# Mutating a nanobody against the sensory histidine kinase UhpB

Target, UhpB from Enterobacteriaceae (possibly a single domain): MYDSVRRLLGRLRPRQLDDLSLEQAVRSLMREMELESRGIVSHLDWRIDEPTLSEGQRVTLFRVCQEGLNNIVKHANASAVTLQGWQQDDRLMLVIEDDGCGLPPGSGQQGFGLAGMRERVKALGGTLAISCTHGTRVSVSLPLRSHHV

Starting nanobody: EVQLVESGGGLVEAGGSLRLSCVASGLTSSINRMAWFRQVPGQEREFVSHIVVKTGITYYADSVKGRFTISRDNAKNAMYLQMNELKPDDTAVYYCAALTRPTFDPESPSSYDFWGQGTQVTVSS

Structure prediction before any mutation:
């Protein structure tokens, strides 16, 4: 019983969110990815009113940021990344954009991916779109009020 | 609160080059993105290029990619559009635009809050 509950909680909630706001957790994630030492210019523009977020929304947005930044570091050959979060028209918005060229041929990008995040976002009533035309642009939109109402 | 002034338009022969400039003033530290649009009389404004101010990430319409280059001089609060290999179809009024907020649709004119007066570019055949 205890091990199953502990394992579930540990797998669903990032440790960063235990003590940090979502904005602080995302800033910490960007530092841990060592973007500057990798020569990647980065900027975070965070305009989300966090008390309005559900715990599921907090976890999902963090995981999208984590996966998006991880893809940039591993695969994009990017020189810059911008991450923006805001609220508009009763929706939460998140955009991650870089100037890279997508994934190299034959890379091992298996496992958790942005496709998996699309399903988690959809479960919250939102959408996740990915455009690779001029670098990678990941766009997430979630309702501020849960669709489970 | 943000004012934009374009310059550099004019008459040029096909195959030639032209460099447009846009100088921003006012509350320029709040600018998130700057863009070039163009308009032919009787048509809607067409996206040309935009740049993310803080990171320098650039985007181009397919019709100008490889011929036009957007750049920015942060010290001068200026944005440029270097236009090479100009064609008669590039003839239009070119507008500088800026916005101070994030947007999902940076290629739409409706996303931009601030506009310059425009500068005419005419490409003769």
């Amino acid at each position: 019983m205890y091990d199953s509950v502990r394992r579930l909680l540990g797998r669903l909630r990032p440790r960063q969110l235990d003590d940090l706001s979502l904005e602080q957790a995302v800033r910490s994630l960007m530092r841990e990815m060592e973007l500057e030492s990798r020569g990647i210019v980065s900027h975070l523009d965070w305009r989300i009113d966090e008390p309005t977020l559900s715990e599921g929304q907090r976890v999902t947005l963090f995981r999208v940021c984590q996966e998006g930044l991880n893809n940039i570091v591993k695969h994009a050959n990017a020189s810059a990344v911008t991450l923006q979060g805001w609220q508009q028209d009763d929706r939460l918005m998140l955009v991650i954009e870089d100037d890279g060229c997508g994934l190299p041929p034959g890379s091992g990008q298996q496992g958790f991916g942005l496709a998996g995040m699309r399903e988690r976002v959809k479960a919250l009533g939102g959408t996740l779109a990915i455009s690779c035309t001029h670098g990678t642009r990941v766009s997430v939109s979630l309702p501020l009020r849960s669709h489970h109402v | 609160e943000v004012q934009l002034v374009e310059s550099g338009g004019g008459l040029v022969e096909a195959g030639g080059s032209l460099r447009l400039s846009c100088v921003a003033s006012g509350l320029t530290s709040s600018i998130n993105r700057m863009a070039w649009f163009r308009q032919v009389p009787g048509q809607e404004r067409e996206f040309v290029s935009h740049i993310v101010v803080k990171t320098g990430i650039t985007y181009y319409a397919d019709s100008v990619k490889g011929r036009f280059t957007i750049s920015r001089d942060n010290a001068k609060n200026a944005m440029y559009l270097q236009m090479n290999e100009l064609k008669p179809d590039d003839t239009a009024v070119y507008y500088c635009a800026a916005l101070t907020r994030p947007t999902f649709d940076p290629e739409s004119p409706s996303s931009y809050d601030f506009w310059g007066q425009g500068t005419q570019v005419t490409v003769s055949s």

The site lies mainly on the target's β-strands. It includes a hydrophobic patch (W86, M93, V95), polar residues (H43, T82, Q84) and charged ones (D45, E97, R137), with R47 and H134 in loops. Numbering is sequential along each chain, without an antibody scheme.

All structures and outcomes come from computational prediction, not measurement. Each round mutates the incumbent, the best nanobody so far, and is judged against it.

## Round 1: N32L, V52N, P106Y

N32 in CDR1 hydrogen-bonds to target D45 and Q84, V52 in CDR2 rests against target T82, and P106 in CDR3 against target R137. The triple mutant is predicted to bind worse and is dropped. L32 only grazes the target, while N52 and Y106 hydrogen-bond to target T82 and Q84, respectively. The new bonds may not repay the lost contacts, but no single mutation can be blamed.

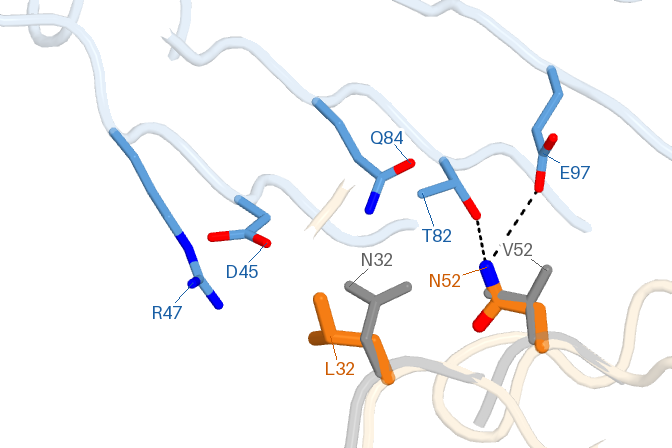
N32L and V52N, with old side chains in gray, new ones in orange, and target D45, R47, T82, Q84 and E97 in blue. Only one of the repeated predictions is pictured each time, with dashes for its possible hydrogen bonds; the discussion ignores those that don't recur across predictions.

## Round 2: F104K

F104 in CDR3 covers target W86, M93, V95 and S139 through S141. Lysine leaves predicted binding about level, and F104 stays. K104 still reaches W86 and M93, probably through its aliphatic stem. Target R137 loses a hydrogen bond to the binder's T103 backbone but gains a possibly compensating salt bridge with binder E107.

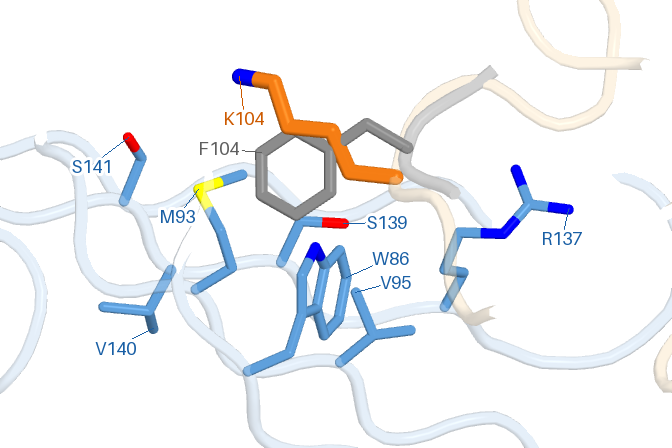
F104K beside target W86, M93, V95 and R137.

## Round 3: K54H

K54 in CDR2 lies against target H43. Histidine is predicted to boost binding and enters the incumbent. It touches the same residue, while binder K65 loses its packing against target H134, so the contacts do not explain the gain.

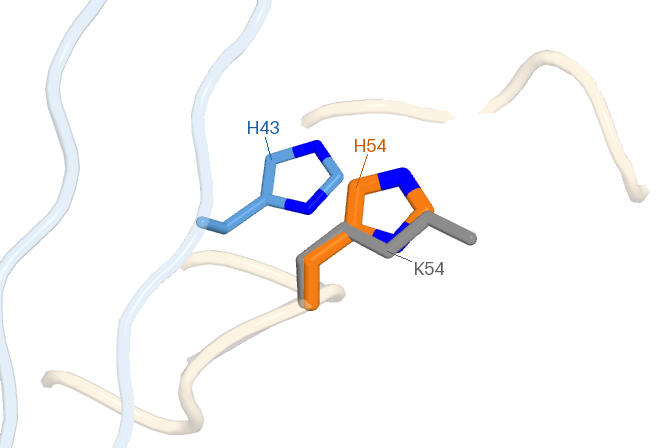
K54H beside target H43.

## Round 4: H54T, I57T, P102Y

H54 meets target H43, I57 in CDR2 nestles against target A80, V81 and E97 through D99, and P102 in CDR3 sits against target R47, Q84 and W86. The variant comes out far behind in the prediction and is discarded. It cannot be placed reliably on the target, leaving its contacts and each mutation's share unknown.

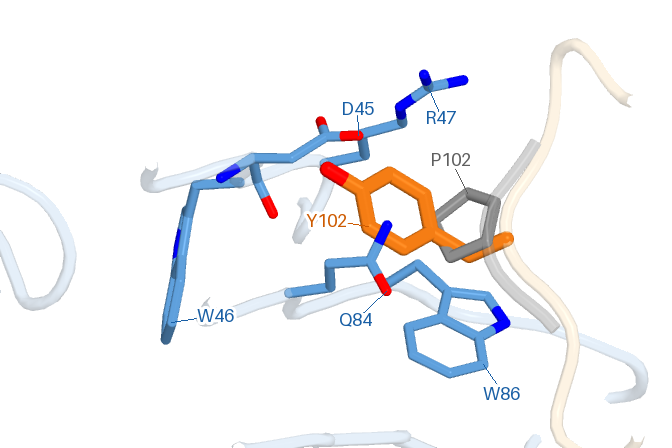
P102Y, laid onto the earlier design's pose, near target R47, Q84 and W86.

## Round 5: T100A, P102R, T103S

The CDR3 threonines T100 and T103 make backbone hydrogen bonds to target R47 and R137, respectively, and P102 contacts target R47, Q84 and W86. This mutant is expected to be a much weaker binder, so the incumbent stands. No dependable binding mode emerges. An arginine near target R47 might be repelled, though that mutation is not isolated.

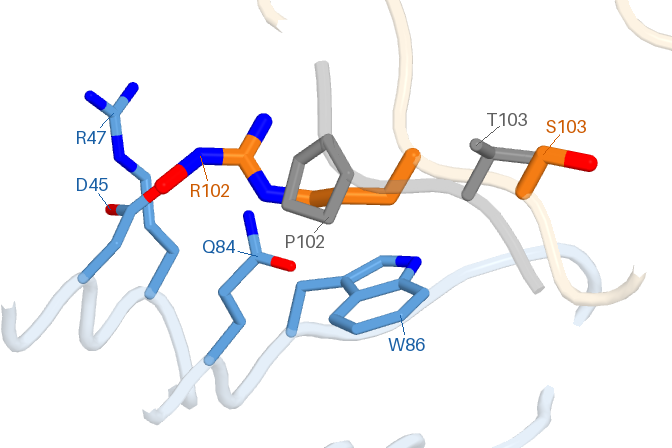
P102R and T103S near target D45, R47, Q84 and W86.

## Round 6: T103Y

T103, whose backbone bonds to target R137, now changes alone. Tyrosine is predicted to diminish binding sharply and is rejected. The complex becomes too uncertain to read, but a large ring may not fit the loop conformation that threonine allows.

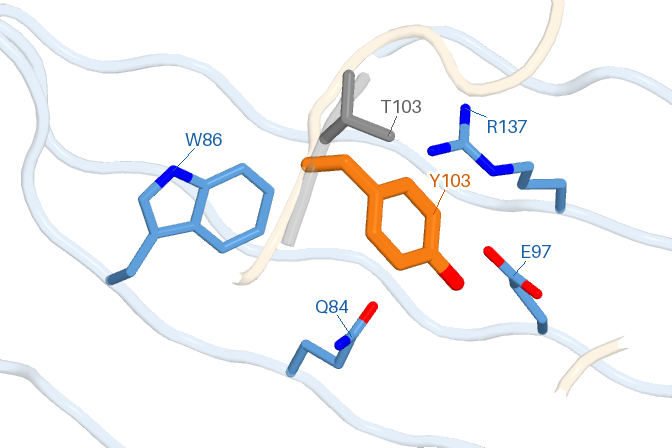
T103Y near target Q84, W86, E97 and R137.

## Round 7: T55S

T55 in CDR2 leans on target H43 and hydrogen-bonds to target T82. With serine, the nanobody is predicted to bind worse, so T55 stays. S55 keeps the hydrogen bond but loses the H43 contact, suggesting that threonine's methyl group supplies useful packing.

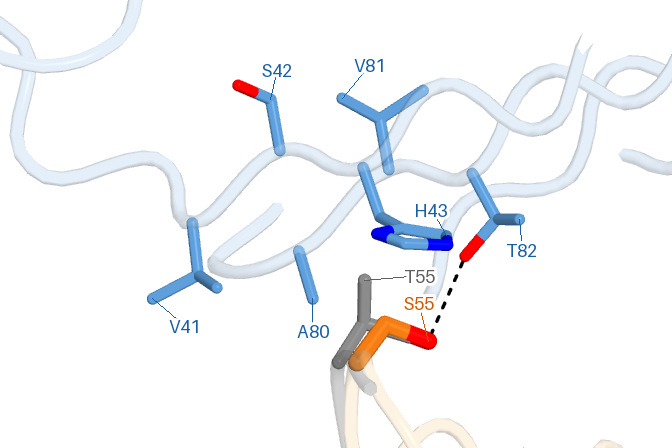
T55S near target S42, H43 and T82.

## Round 8: T100M

T100 engages target R47 through its backbone. Methionine makes little difference to the prediction and is not adopted. The bond persists, plausibly because it does not require a particular side chain, and binder R33 gains a hydrogen bond to target Q84.

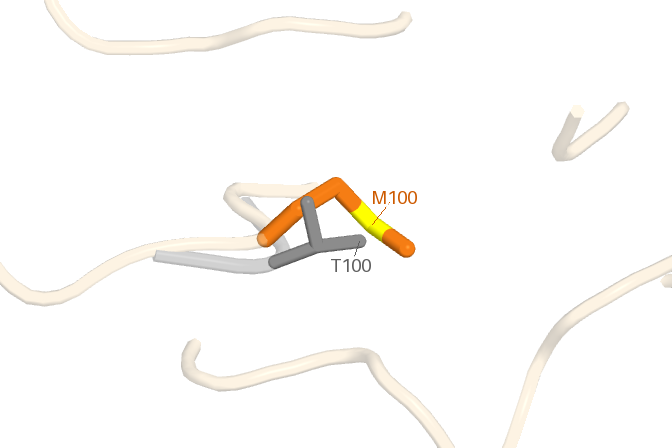
T100M, with no target residue close enough to be drawn.

## Round 9: I57T, P102Y, F104H

I57 contacts the target around A80 and D98, P102 adjoins target W86, and F104 spans the hydrophobic patch while its backbone bonds to target R137. Together, the mutations are predicted to diminish binding greatly, and none is kept. No trustworthy placement results. I57T and P102Y also appear in round 4, casting suspicion on that pair without separating them.

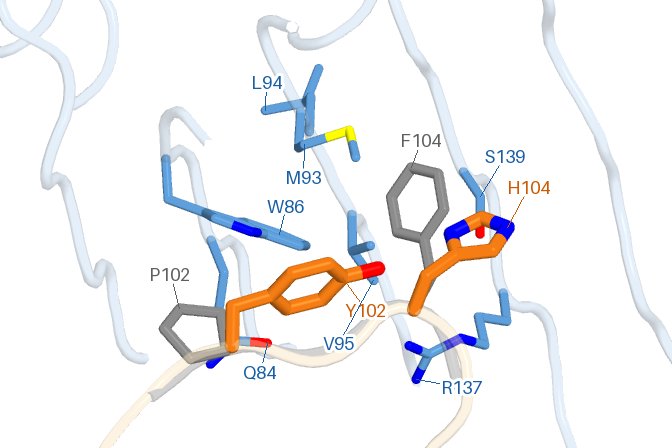
P102Y and F104H, laid onto the earlier design's pose, near target Q84, W86, M93 and V95.

## Round 10: P102K

Only P102, seated against target R47, Q84 and W86, is replaced. The prediction puts the lysine variant far behind, and proline remains. The mutant's position on the target is unresolved. Proline's compact ring probably both shapes CDR3 and fits this surface, which would also account for the tyrosine and arginine results.

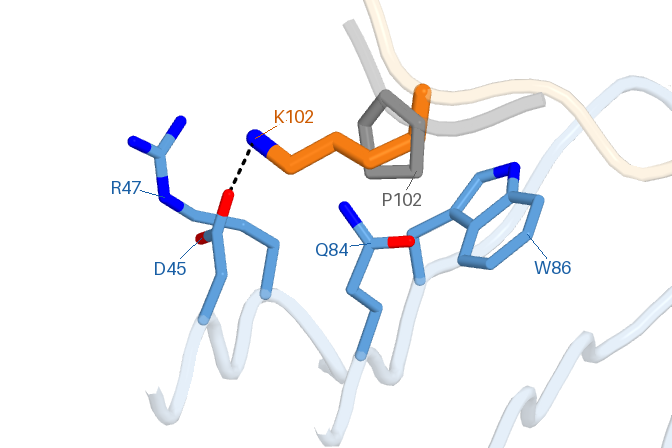
P102K near target D45, R47, Q84 and W86.

## Round 11: R33G, H54I, Y59K

R33 in CDR1 forms a salt bridge with target E97, although it lies near the like-charged target R137. Y59 in CDR2 hydrogen-bonds to the same glutamate, and H54 touches target H43. The variant is expected to be a weaker binder and is set aside. I54 still meets H43, but neither G33 nor K59 holds a stable contact. Losing the interactions with E97 is a likely cause.

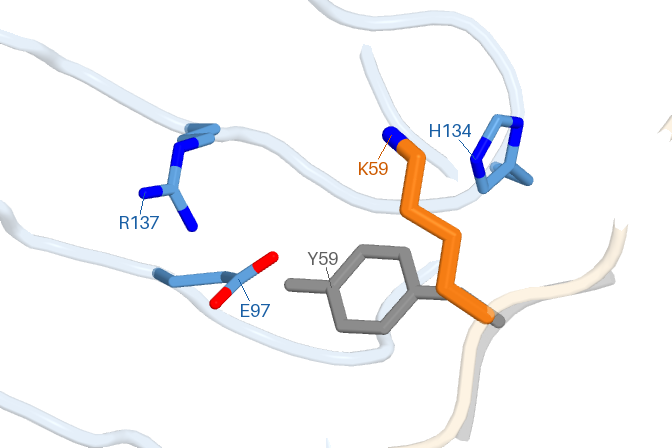
Y59K near target E97, H134 and R137.

## Round 12: V52N, P102F, P106Y

V52 abuts target T82, P102 the surface around target W86, and P106 target R137. The combination is predicted to bind far worse, leaving the incumbent unchanged. Its binding mode is uncertain, as with every other P102 replacement, although the accompanying mutations may contribute.

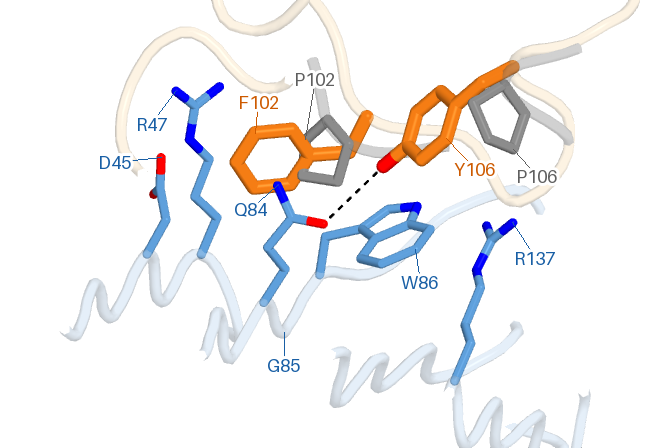
P102F and P106Y near target R47, Q84, W86 and R137.

## Round 13: N32H, I57M, R101E

N32 bonds to target D45 and Q84, I57 lies against target A80, V81 and E97 through D99, and R101 in CDR3 just brushes target R47. The prediction is roughly a tie, so the incumbent is retained. E101 forms a salt bridge with R47, as does binder E107 with target R137. However, H32 loses asparagine's hydrogen bonds, M57 loses V81, and binder T55, T103 and F104 also lose hydrogen bonds. Gains and losses appear to cancel.

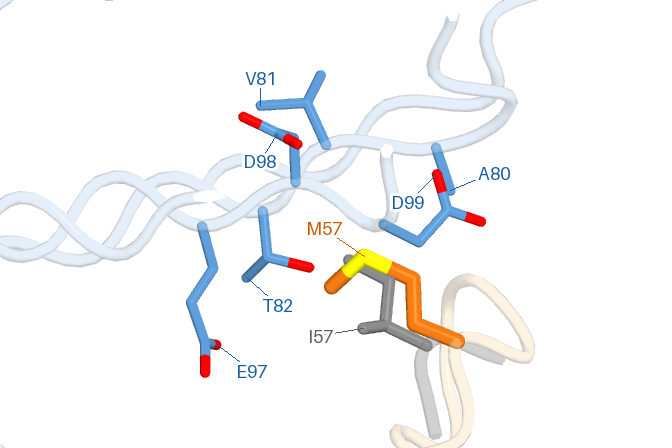
I57M near target A80, V81, E97, D98 and D99.

## Round 14: T58V, T100M, F104L

T58 in CDR2 has no persistent target contact, T100's backbone bonds to target R47, and F104 covers the hydrophobic patch. This variant comes out ahead in the prediction and becomes the incumbent. V58 and M100 only skim target H134 and R47, respectively. L104 covers less surface but retains target W86, M93 and the backbone bond to R137. These contacts do not explain the improvement, and no mutation can be credited individually.

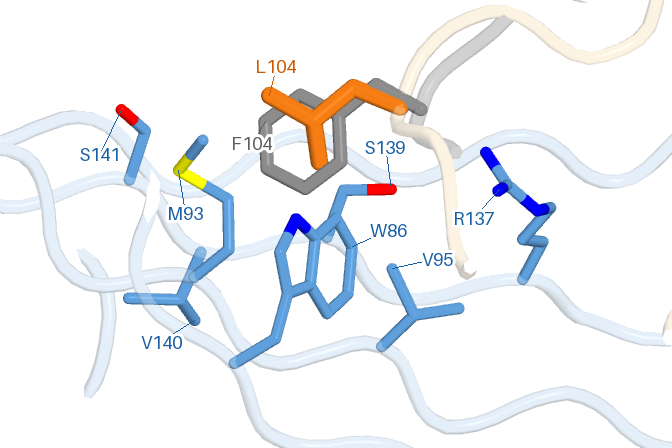
F104L beside target W86, M93, V95 and R137.

## Round 15: N32L, L104M, P106N

N32 hydrogen-bonds to target D45 and Q84, L104 contacts target W86, M93 and R137, and P106 also rests on R137. The mutant is predicted to bind better, and all three mutations carry forward. M104 keeps W86 and M93 and extends to target V95 and S139, while binder R33 gains a hydrogen bond to Q84. L32 and N106 make only glancing contacts, and the backbone bonds to R137 disappear. Flexible methionine may fit the patch better than leucine, though its effect is not isolated.

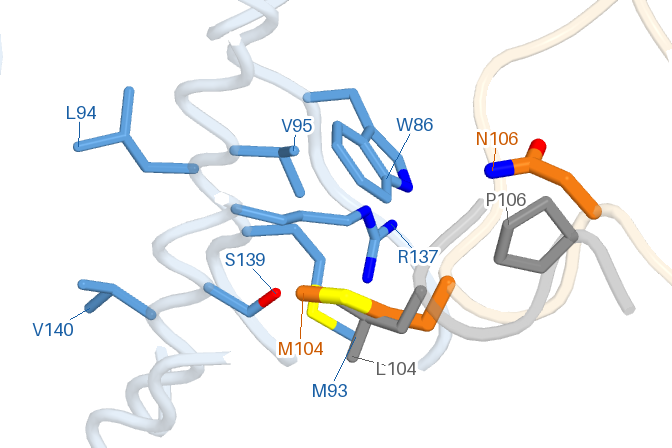
L104M and P106N near target W86, M93, V95, R137 and S139.

## Round 16: H54K

H54, lying against target H43, reverts to lysine. Predicted binding is essentially unchanged, and histidine stays. K54 makes the same contact, so histidine's advantage in round 3 may depend on the surrounding sequence.

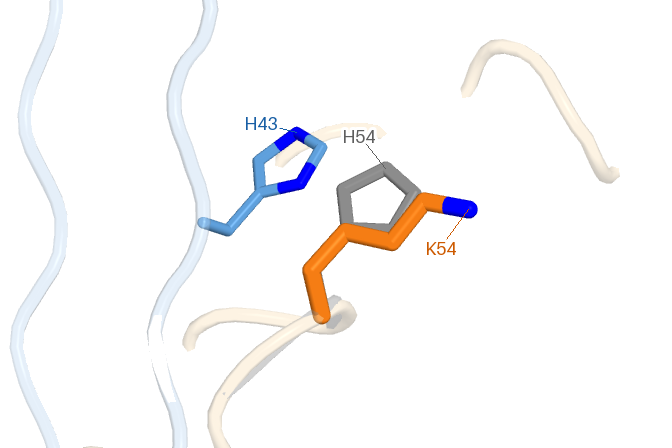
H54K beside target H43.

## The resulting design and what the target favors

The best design comes from round 15 and carries N32L, K54H, T58V, T100M, F104M and P106N. It is predicted to bind far better than the starting nanobody, with a confidently modelled interface.

Final nanobody: EVQLVESGGGLVEAGGSLRLSCVASGLTSSILRMAWFRQVPGQEREFVSHIVVHTGIVYYADSVKGRFTISRDNAKNAMYLQMNELKPDDTAVYYCAALMRPTMDNESPSSYDFWGQGTQVTVSS

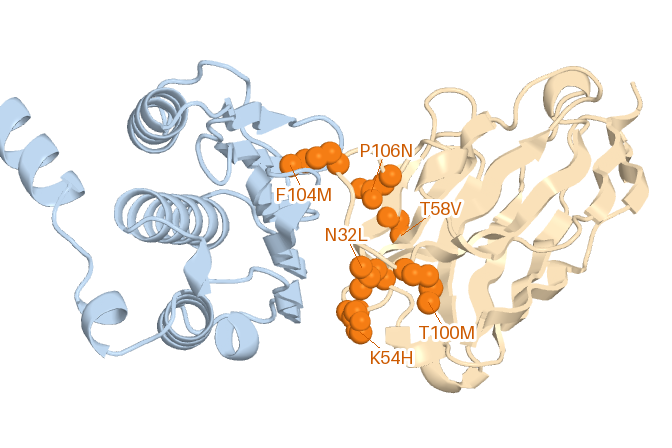
The final complex, with the target in pale blue, the binder in pale orange, and side chains that differ from the start as orange spheres.

In the binder's CDR3, the predictions favor proline at 102 against target R47 and W86, and a side chain with nonpolar reach at 104 over target W86, M93 and V95. Methionine fills that role in the best design, though the position tolerates variety. In CDR2, they favor threonine at 55, which both bonds to target T82 and touches target H43.

The best design also engages target E97 with binder R33's positive charge and Y59's hydrogen bond. Its hydrophobic I57 sits against target A80 and V81, H54 meets target H43, and framework K65 bonds to target H134.

The predictions disfavor larger residues at binder position 102, tyrosine at 103, serine at 55, and the combination that strips target E97 of its partners. Added hydrogen bonds or salt bridges do not reliably improve predicted binding when other contacts are lost.